The target is the conserved protein associated with acetyl-CoA C-acyltransferase from the TACK group.

Target sequence: MVLPSVAYWRAKRNYYRMVGSTCRSCGSSFYPPVRICPRCGSRDLEATEMPQGGRIISFTTTNEVGASFRRYRPLTFGLVELDNGAVVLGQLVDFTEEELVPGARVRTVIRKLREDGTDGIIYYGFKFAPER

Starting binder: HRDDLIEALVALQQRFEEDGNPDLAQMVYVLKELIKSDDDPELRRRQYRVMRQFFRFLMEEAPDSISRESRSAFRKFKRLLKKQ

Here is the predicted structure of the unmutated complex.
Amino acid sequence: MVLPSVAYWRAKRNYYRMVGSTCRSCGSSFYPPVRICPRCGSRDLEATEMPQGGRIISFTTTNEVGASFRRYRPLTFGLVELDNGAVVLGQLVDFTEEELVPGARVRTVIRKLREDGTDGIIYYGFKFAPER
Amino acid sequence: HRDDLIEALVALQQRFEEDGNPDLAQMVYVLKELIKSDDDPELRRRQYRVMRQFFRFLMEEAPDSISRESRSAFRKFKRLLKKQ
């Protein structure tokens, strides 16, 4: 999983929590975190844990993956609007063909992303699964 | 203009592969496929907004894993996004 892995490398944050930003001036929420509200320009932003529920806006499924990702084919990735209005890019997993449609309800799940070397740290991050 | 964005994303993907960042390269590929998928202007605007925010976050949170060449490719991509 791309975003959580990169953030994990640099930020060393607790990656099972999706912490984004909420603008105190206009009320809009964003993930990943921002320092300046992209909607209204305010710098008055508060750290906020994102809701676990949302819906699919759009997605794409591809079998064209790099050599290191061959075992993850097919890869489904998309835009999800969380219940607070934040729009997040993430991997969609565990969907049947009939469940995978725009507007479908999703929930966040935590998945193992990678393991870092011998005796290394196991990296976890969010993905989106069907809400059942 | 969309063709220019696609070409810039292909270049960025290649830079990330060359830097040894296959997860980032795969993400660029996926984003490229998302922007090819629909002509709905509202969907397109949301896709561009999310792409801009995502890559800005990466540049801020993973500076040591991103080469100077990749940052240059991203700046070109960001410039093209500004034009839509």
């Amino acid at each position: 999983m791309v975003l959580p892995s990169v953030a994990y490398w640099r930020a060393k944050r607790n990656y099972y929590r999706m912490v984004g930003s909420t603008c105190r001036s206009c009320g809009s929420s964003f993930y990943p975190p921002v320092r300046i509200c992209p909607r209204c320009g305010s710098r008055d932003l508060e750290a906020t844990e994102m809701p676990q529920g949302g819906r699919i806006i759009s997605f794409t499924t591809t079998n064209e993956v790099g050599a290191s990702f061959r075992r993850y084919r097919p890869l489904t990735f998309g835009l999800v609007e969380l219940d607070n209005g934040a729009v997040v890019l993430g991997q969609l997993v565990d969907f049947t063909e009939e469940e995978l449609v725009p507007g479908a309800r999703v929930r966040t799940v935590i998945r193992k992303l990678r393991e870092d070397g011998t005796d290394g740290i196991i990296y976890y991050g969010f993905k989106f699964a069907p809400e059942r | 203009h969309r063709d220019d964005l696609i070409e810039a994303l292909v270049a960025l993907q290649q830079r990330f592969e060359e830097d040894g960042n296959p997860d980032l390269a795969q993400m660029v590929y996926v984003l490229k496929e998302l922007i090819k998928s629909d002509d709905d202007p509202e969907l397109r605007r949301r896709q561009y907004r999310v792409m801009r925010q995502f890559f800005r976050f990466l540049m801020e949170e993973a500076p040591d894993s991103i080469s100077r060449e990749s940052r240059s490719a991203f700046r070109k991509f960001k410039r093209l996004l500004k034009k839509q």

All structures and outcomes here are computed, and none has been tested by experiment.

Q: What do D23I and Q47H do to the starting binder, our first reference?

A: The design ranks worse. In helix 2, I23 trades target F69 for Y15 and L113; in helix 3, H47 trades target L79 for a hydrogen bond to S58. The binder shifts and its Q26 loses target V65, G66 and L75, which may outweigh the new contacts.

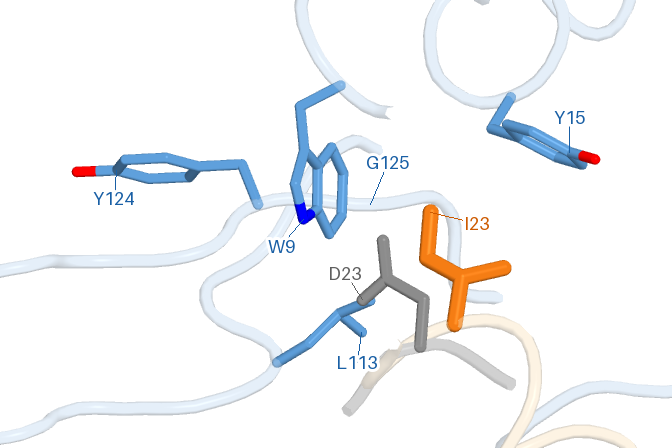
D23I near target Y15 and L113, with the old binder overlaid on the new pose, the old side chain gray, the new orange and target residues blue. Only one of the repeated predictions is pictured each time, with dashes for its possible hydrogen bonds; the text goes by what most predictions agree on, which may be fewer bonds.

Q: How do R56F and P63I fare?

A: They are a predicted loss. Binder R56 and P63 only graze target V34 and R10, and their hydrophobic replacements find no lasting partner. Binder D23 and Q26 also lose target F69.

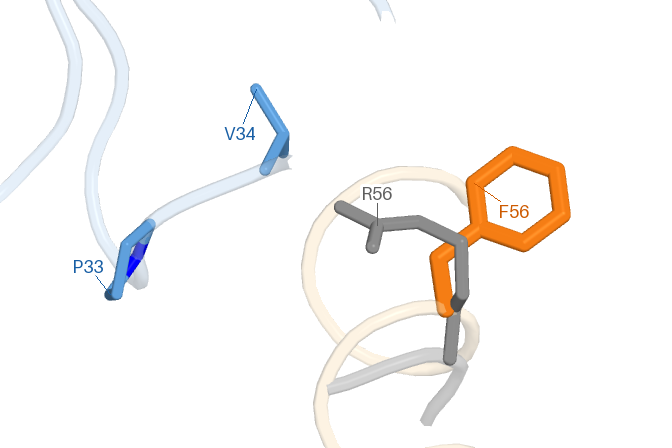
R56F with target P33 and V34.

Q: What about P22Y and Y29H, both in helix 2?

A: The pair is predicted to be harmless, and the reference stays. Y22, like the proline, only brushes target F69. H29 lies against target T62 and E64 and hydrogen-bonds to both, so another polar ring seems able to do the tyrosine's job.

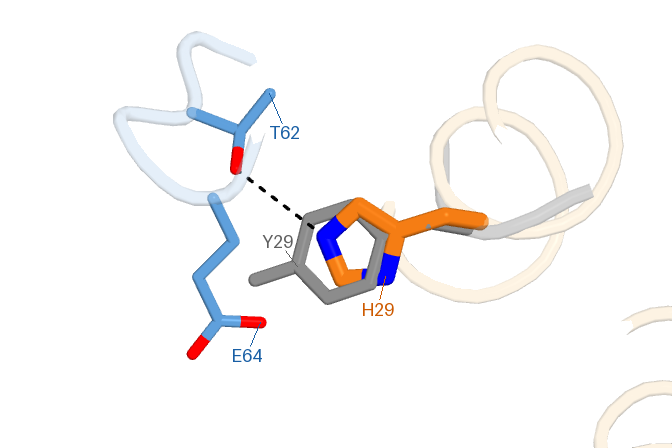
Y29H with target T62 and E64.

Q: The next round tries E33K and F54Y. What happens?

A: The modelled interaction gets stronger, and both edits enter the reference. Where E33 simply rested against target T60, K33 also reaches T62 and hydrogen-bonds to T60 and the T61 backbone. It also removes a negative charge near target E64. F54 touched target L3; Y54, with its added hydroxyl, meets M1 and hydrogen-bonds to the V2 backbone. Either edit could be responsible.

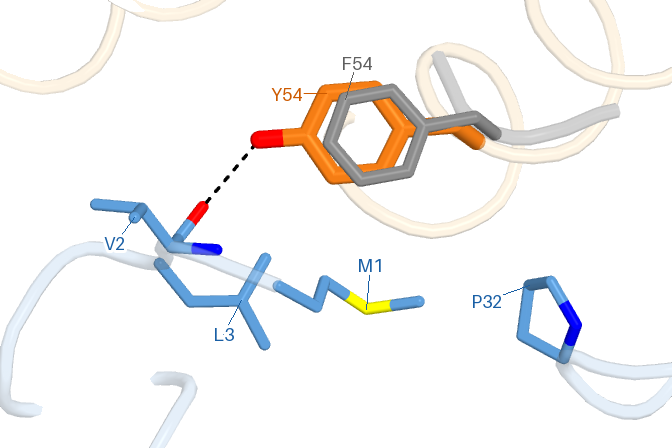
F54Y with target M1, V2, L3 and P32.

Q: How do the lysines of L31K and P63K compare?

A: Predicted affinity is much lower. K31 still touches target L89 but puts a charge where two leucines met, a likely cost. K63, in a binder loop, finds no partner, and binder Y54 loses its hydrogen bond to target V2.

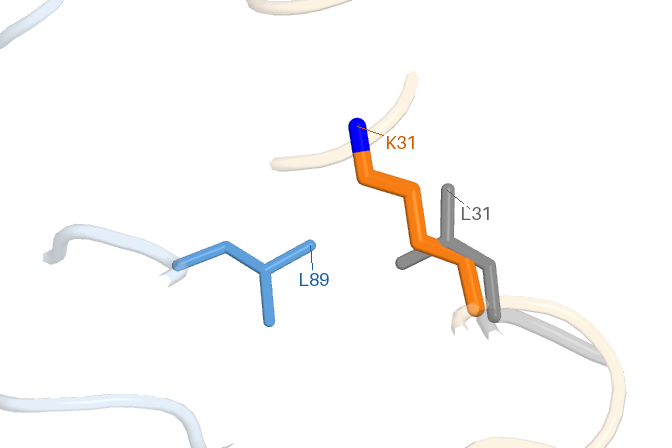
L31K with target L89.

Q: What follows from Q53F and L58Y in helix 3?

A: The design ranks worse. F53 turns glancing contacts into packing against target F30, P32, V34 and P38. Y58 keeps the leucine's contacts with target L3 and P4 and hydrogen-bonds to the V2 backbone. However, binder D23 loses target S68 and F69, so the larger rings may unsettle the fit elsewhere.

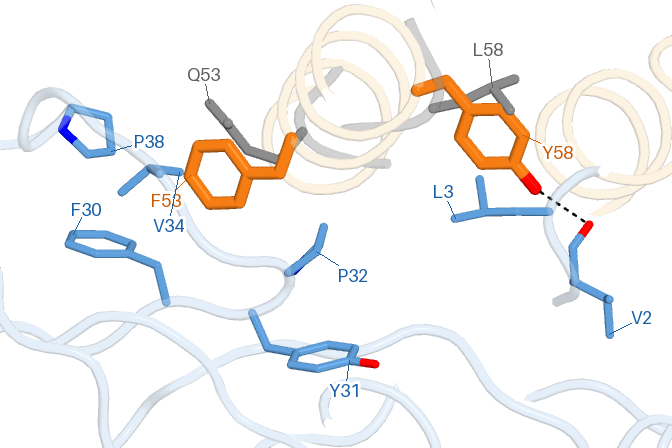
Q53F and L58Y with target V2, L3, F30, P32, V34 and P38.

Q: What is the effect of R46I and F57H?

A: Predicted affinity is about level, and neither is kept. I46 gives up the salt bridge to target E81, and H57 retains P32 but loses target M1, A11 and P33. The contacts do not explain why this costs so little.

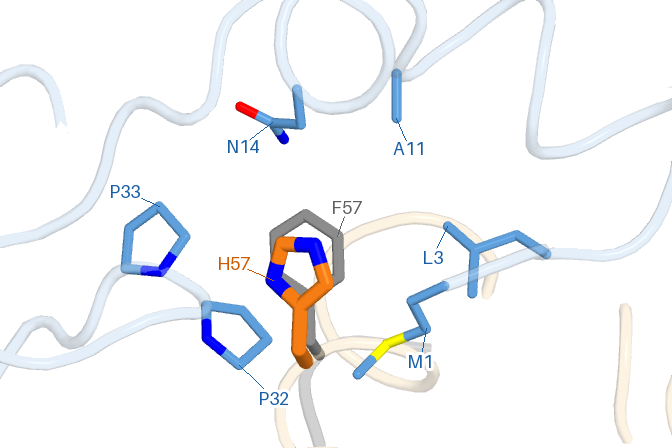
F57H with target M1, A11, P32 and P33.

Q: How does helix 2 respond to Y29A and K33L?

A: The result is a large predicted loss. Alanine is too short to reach target T62 and E64 as Y29 did. L33 still touches target T60 and T62, but its side chain cannot make the lysine's hydrogen bonds. This polar stretch of target probably needs polar partners.

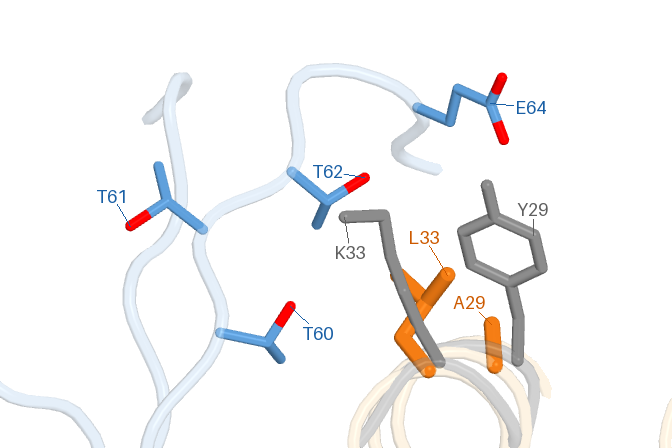
K33L and Y29A with target T60, T61, T62 and E64.

Q: What comes of L34R and R46F?

A: The design ranks far worse and has no reliable placement on the target. Binder L34 had nestled against target S58, F59 and T60, while R46 paired with E81. Since isoleucine was tolerated at binder position 46, forcing a long, charged arginine into the leucine's place is the likelier problem.

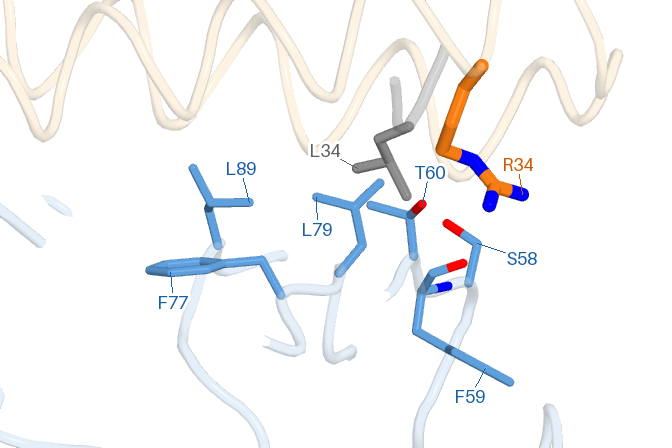
L34R overlaid on the earlier pose, with target S58, F59, T60 and L79.

Q: And G20Y with E61R?

A: These are predicted to be very harmful, and the binding mode is uncertain. Binder G20 had no regular target partner, and E61 bonded to target R10 through its backbone. The loop may need glycine's flexibility, or the arginine may be repelled by R10.

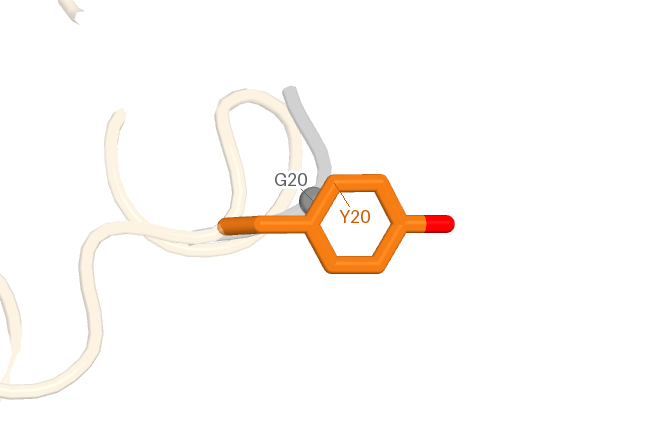
G20Y overlaid on the earlier pose, with no target residue near enough to draw.

Q: What do the larger side chains of V30I and A62F do?

A: They bring a predicted gain, and both join the reference. I30 keeps the valine's contact with target F77 and extends to L75. Binder A62, in a loop, reached only target P4, whereas F62 spreads over L3, P4, A7, A11 and Y15. Both plausibly bury more hydrophobic surface.

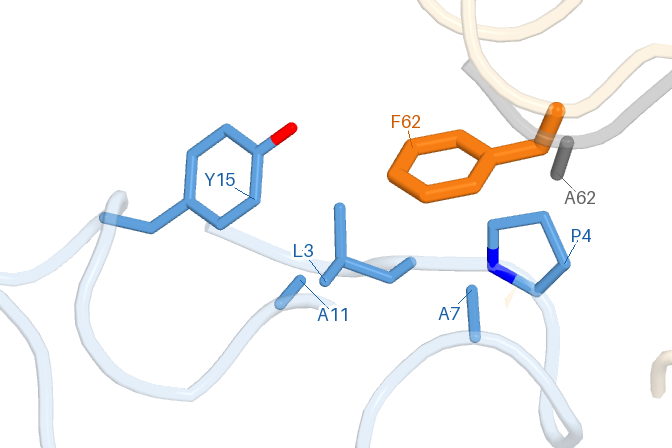
A62F with target L3, P4, A7, A11 and Y15.

Q: How do Q26F and E60R compare with this reference?

A: The modelled interaction gets weaker. Binder Q26 hydrogen-bonded to the backbone of target E64 and G66. F26 replaces those bonds with packing against target M1, T62, Y72 and F77, keeping F69, and the binder moves. Binder E60 only skimmed target R35; R60 bonds to the P33 backbone but sits beside R35's like charge.

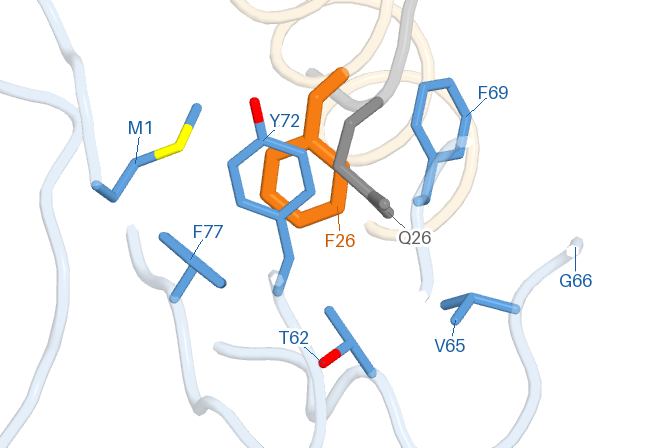
Q26F with target M1, T62, G66, F69, Y72 and F77.

Q: What happens with D23Y and L43S?

A: The design ranks much worse. Y23 still touches target F69 but forfeits the aspartate's hydrogen bond to S68 and salt bridge to R114. In helix 3, the small serine loses L43's contact with target S58. Both losses may contribute.

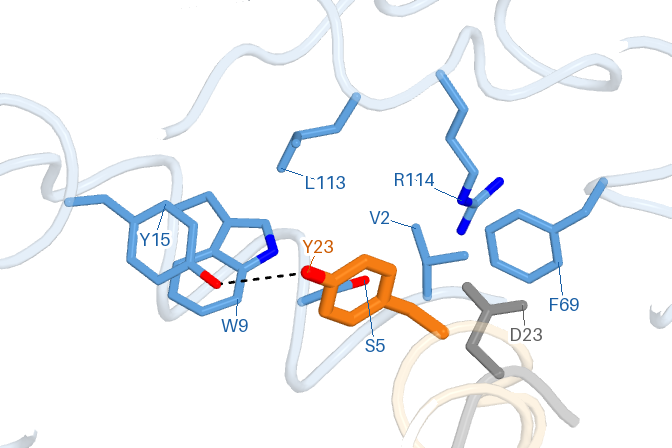
D23Y with target Y15, F69 and R114.

Q: What if E60R is paired with D3Q?

A: The ranking hardly moves, and the reference stands. Binder position 3, in helix 1, makes no lasting target contact with either residue. R60 again bonds to the target P33 backbone beside R35. E60R therefore looks neutral, pointing to Q26F as the cause of their earlier joint loss.

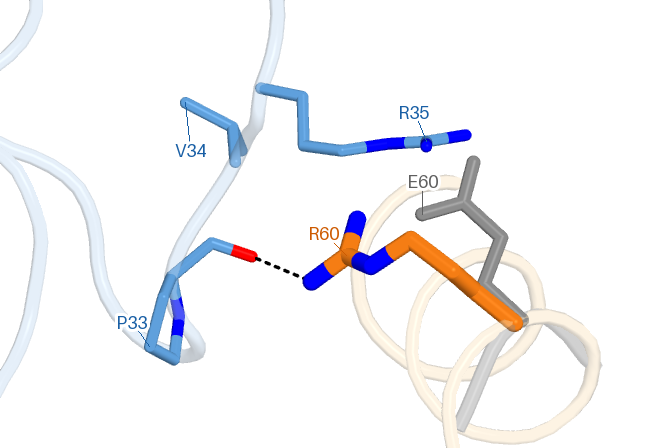
E60R with target P33, V34 and R35.

Q: What does Q26F do alongside F57Y?

A: Predicted affinity is far lower. F26 lies against target F69, L75 and F77, again without the glutamine's hydrogen bonds. Y57 keeps target P32 and P33 but loses M1 and Y15. Greasy contacts at binder position 26 seem a poor substitute for bonds to the target backbone.

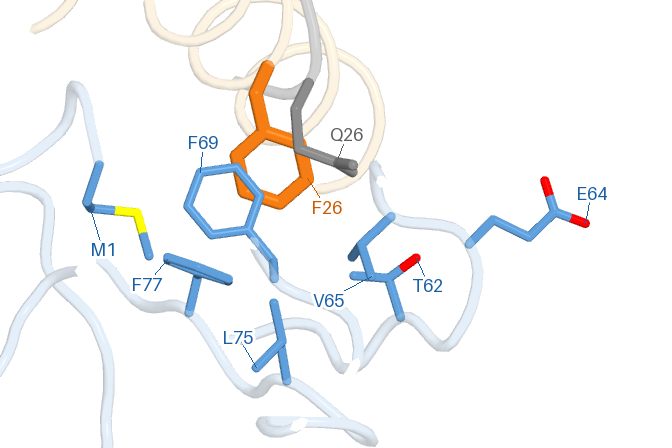
Q26F with target E64, V65, F69, L75 and F77.

Q: And F57Y alongside D23A?

A: This pair is predicted to be harmful. A23 retains target F69 but cannot bond to S68 or R114. Y57 gains a hydrogen bond to target N14 while again losing M1 and Y15. Every replacement of binder D23 has come in a lower-ranked design, though always with a second edit.

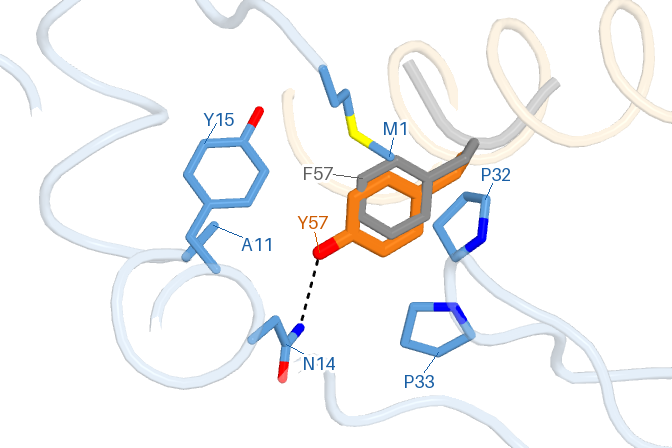
F57Y with target M1, N14, Y15, P32 and P33.

Q: What do I30V and F62L do?

A: The modelled interaction gets much weaker. Back at valine, binder position 30 loses target L75. L62 holds none of the phenylalanine's contacts, and binder L24 loses target V2 and L3. Hydrophobicity alone seems insufficient at position 62, where the broad ring probably matters.

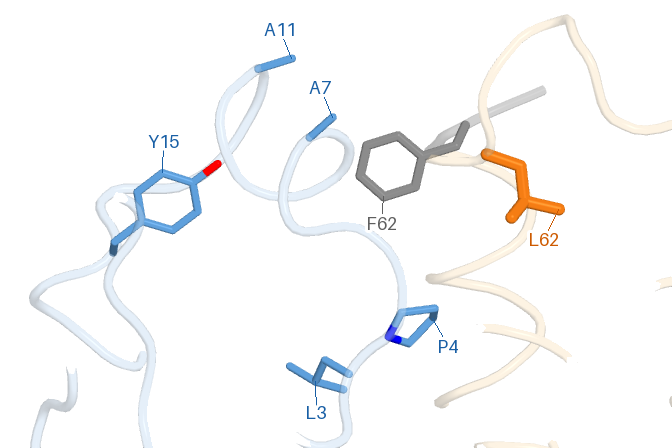
F62L with target L3, P4, A7, A11 and Y15.

Q: How do L43F and L58T turn out?

A: They give a large predicted loss. F43 moves from target S58 to I57, and the shorter, polar T58 no longer reaches target L3. Binder N21 and L24 also lose contacts with the target's N-terminal segment, suggesting that this hydrophobic cluster has loosened.

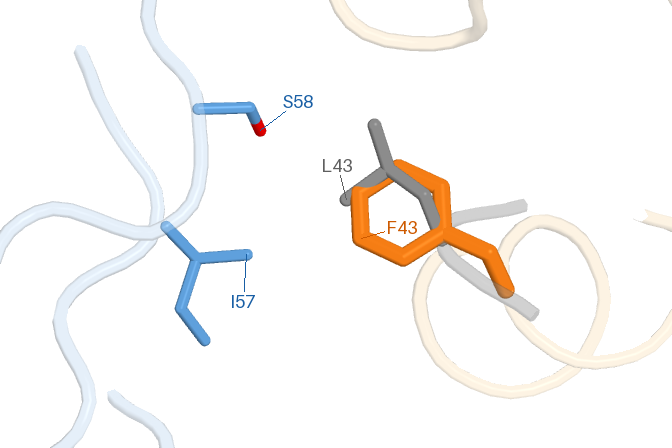
L43F with target I57 and S58.

The best design overall carries V30I, E33K, F54Y and A62F. It ranks far better than the start, and its interface is predicted with confidence.

Final binder: HRDDLIEALVALQQRFEEDGNPDLAQMVYILKKLIKSDDDPELRRRQYRVMRQYFRFLMEEFPDSISRESRSAFRKFKRLLKKQ

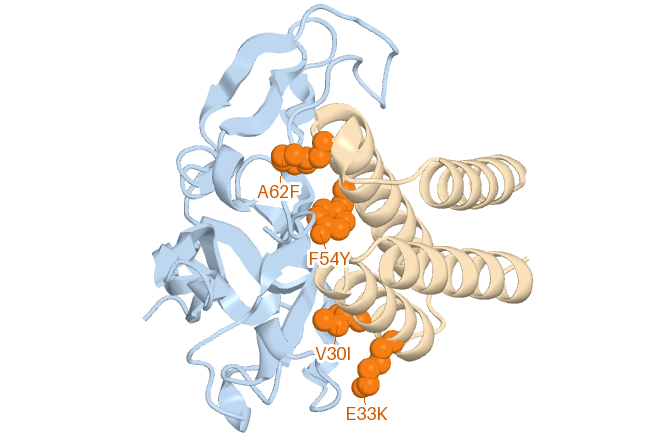
The final complex, with the target pale blue, the binder pale orange and side chains that differ from the start as orange spheres.

The predictions favor a binder that covers two hydrophobic areas, though paired edits leave individual contributions uncertain. Target L75, F77, L79, V87 and L89 suit nonpolar side chains at binder M27, I30, L31, L34 and V50. The target's N-terminal segment, from M1 to Y15, suits leucines at binder positions 24 and 58 and aromatic rings at 54, 57 and 62.

Around these areas, the predictions favor specific polar partners: binder D23 for target S68 and R114, Q26 for the backbone of E64 and G66, tyrosine or histidine at 29 for T62 and E64, and K33 for T60 and T61. Binder positions 46 and 60 look more forgiving.

They disfavor charges at binder positions 31 and 34, smaller side chains at 58 and 62, and hydrophobic replacements that sacrifice the hydrogen bonds at 23, 26, 29 or 33, even when the new residue touches more of the target.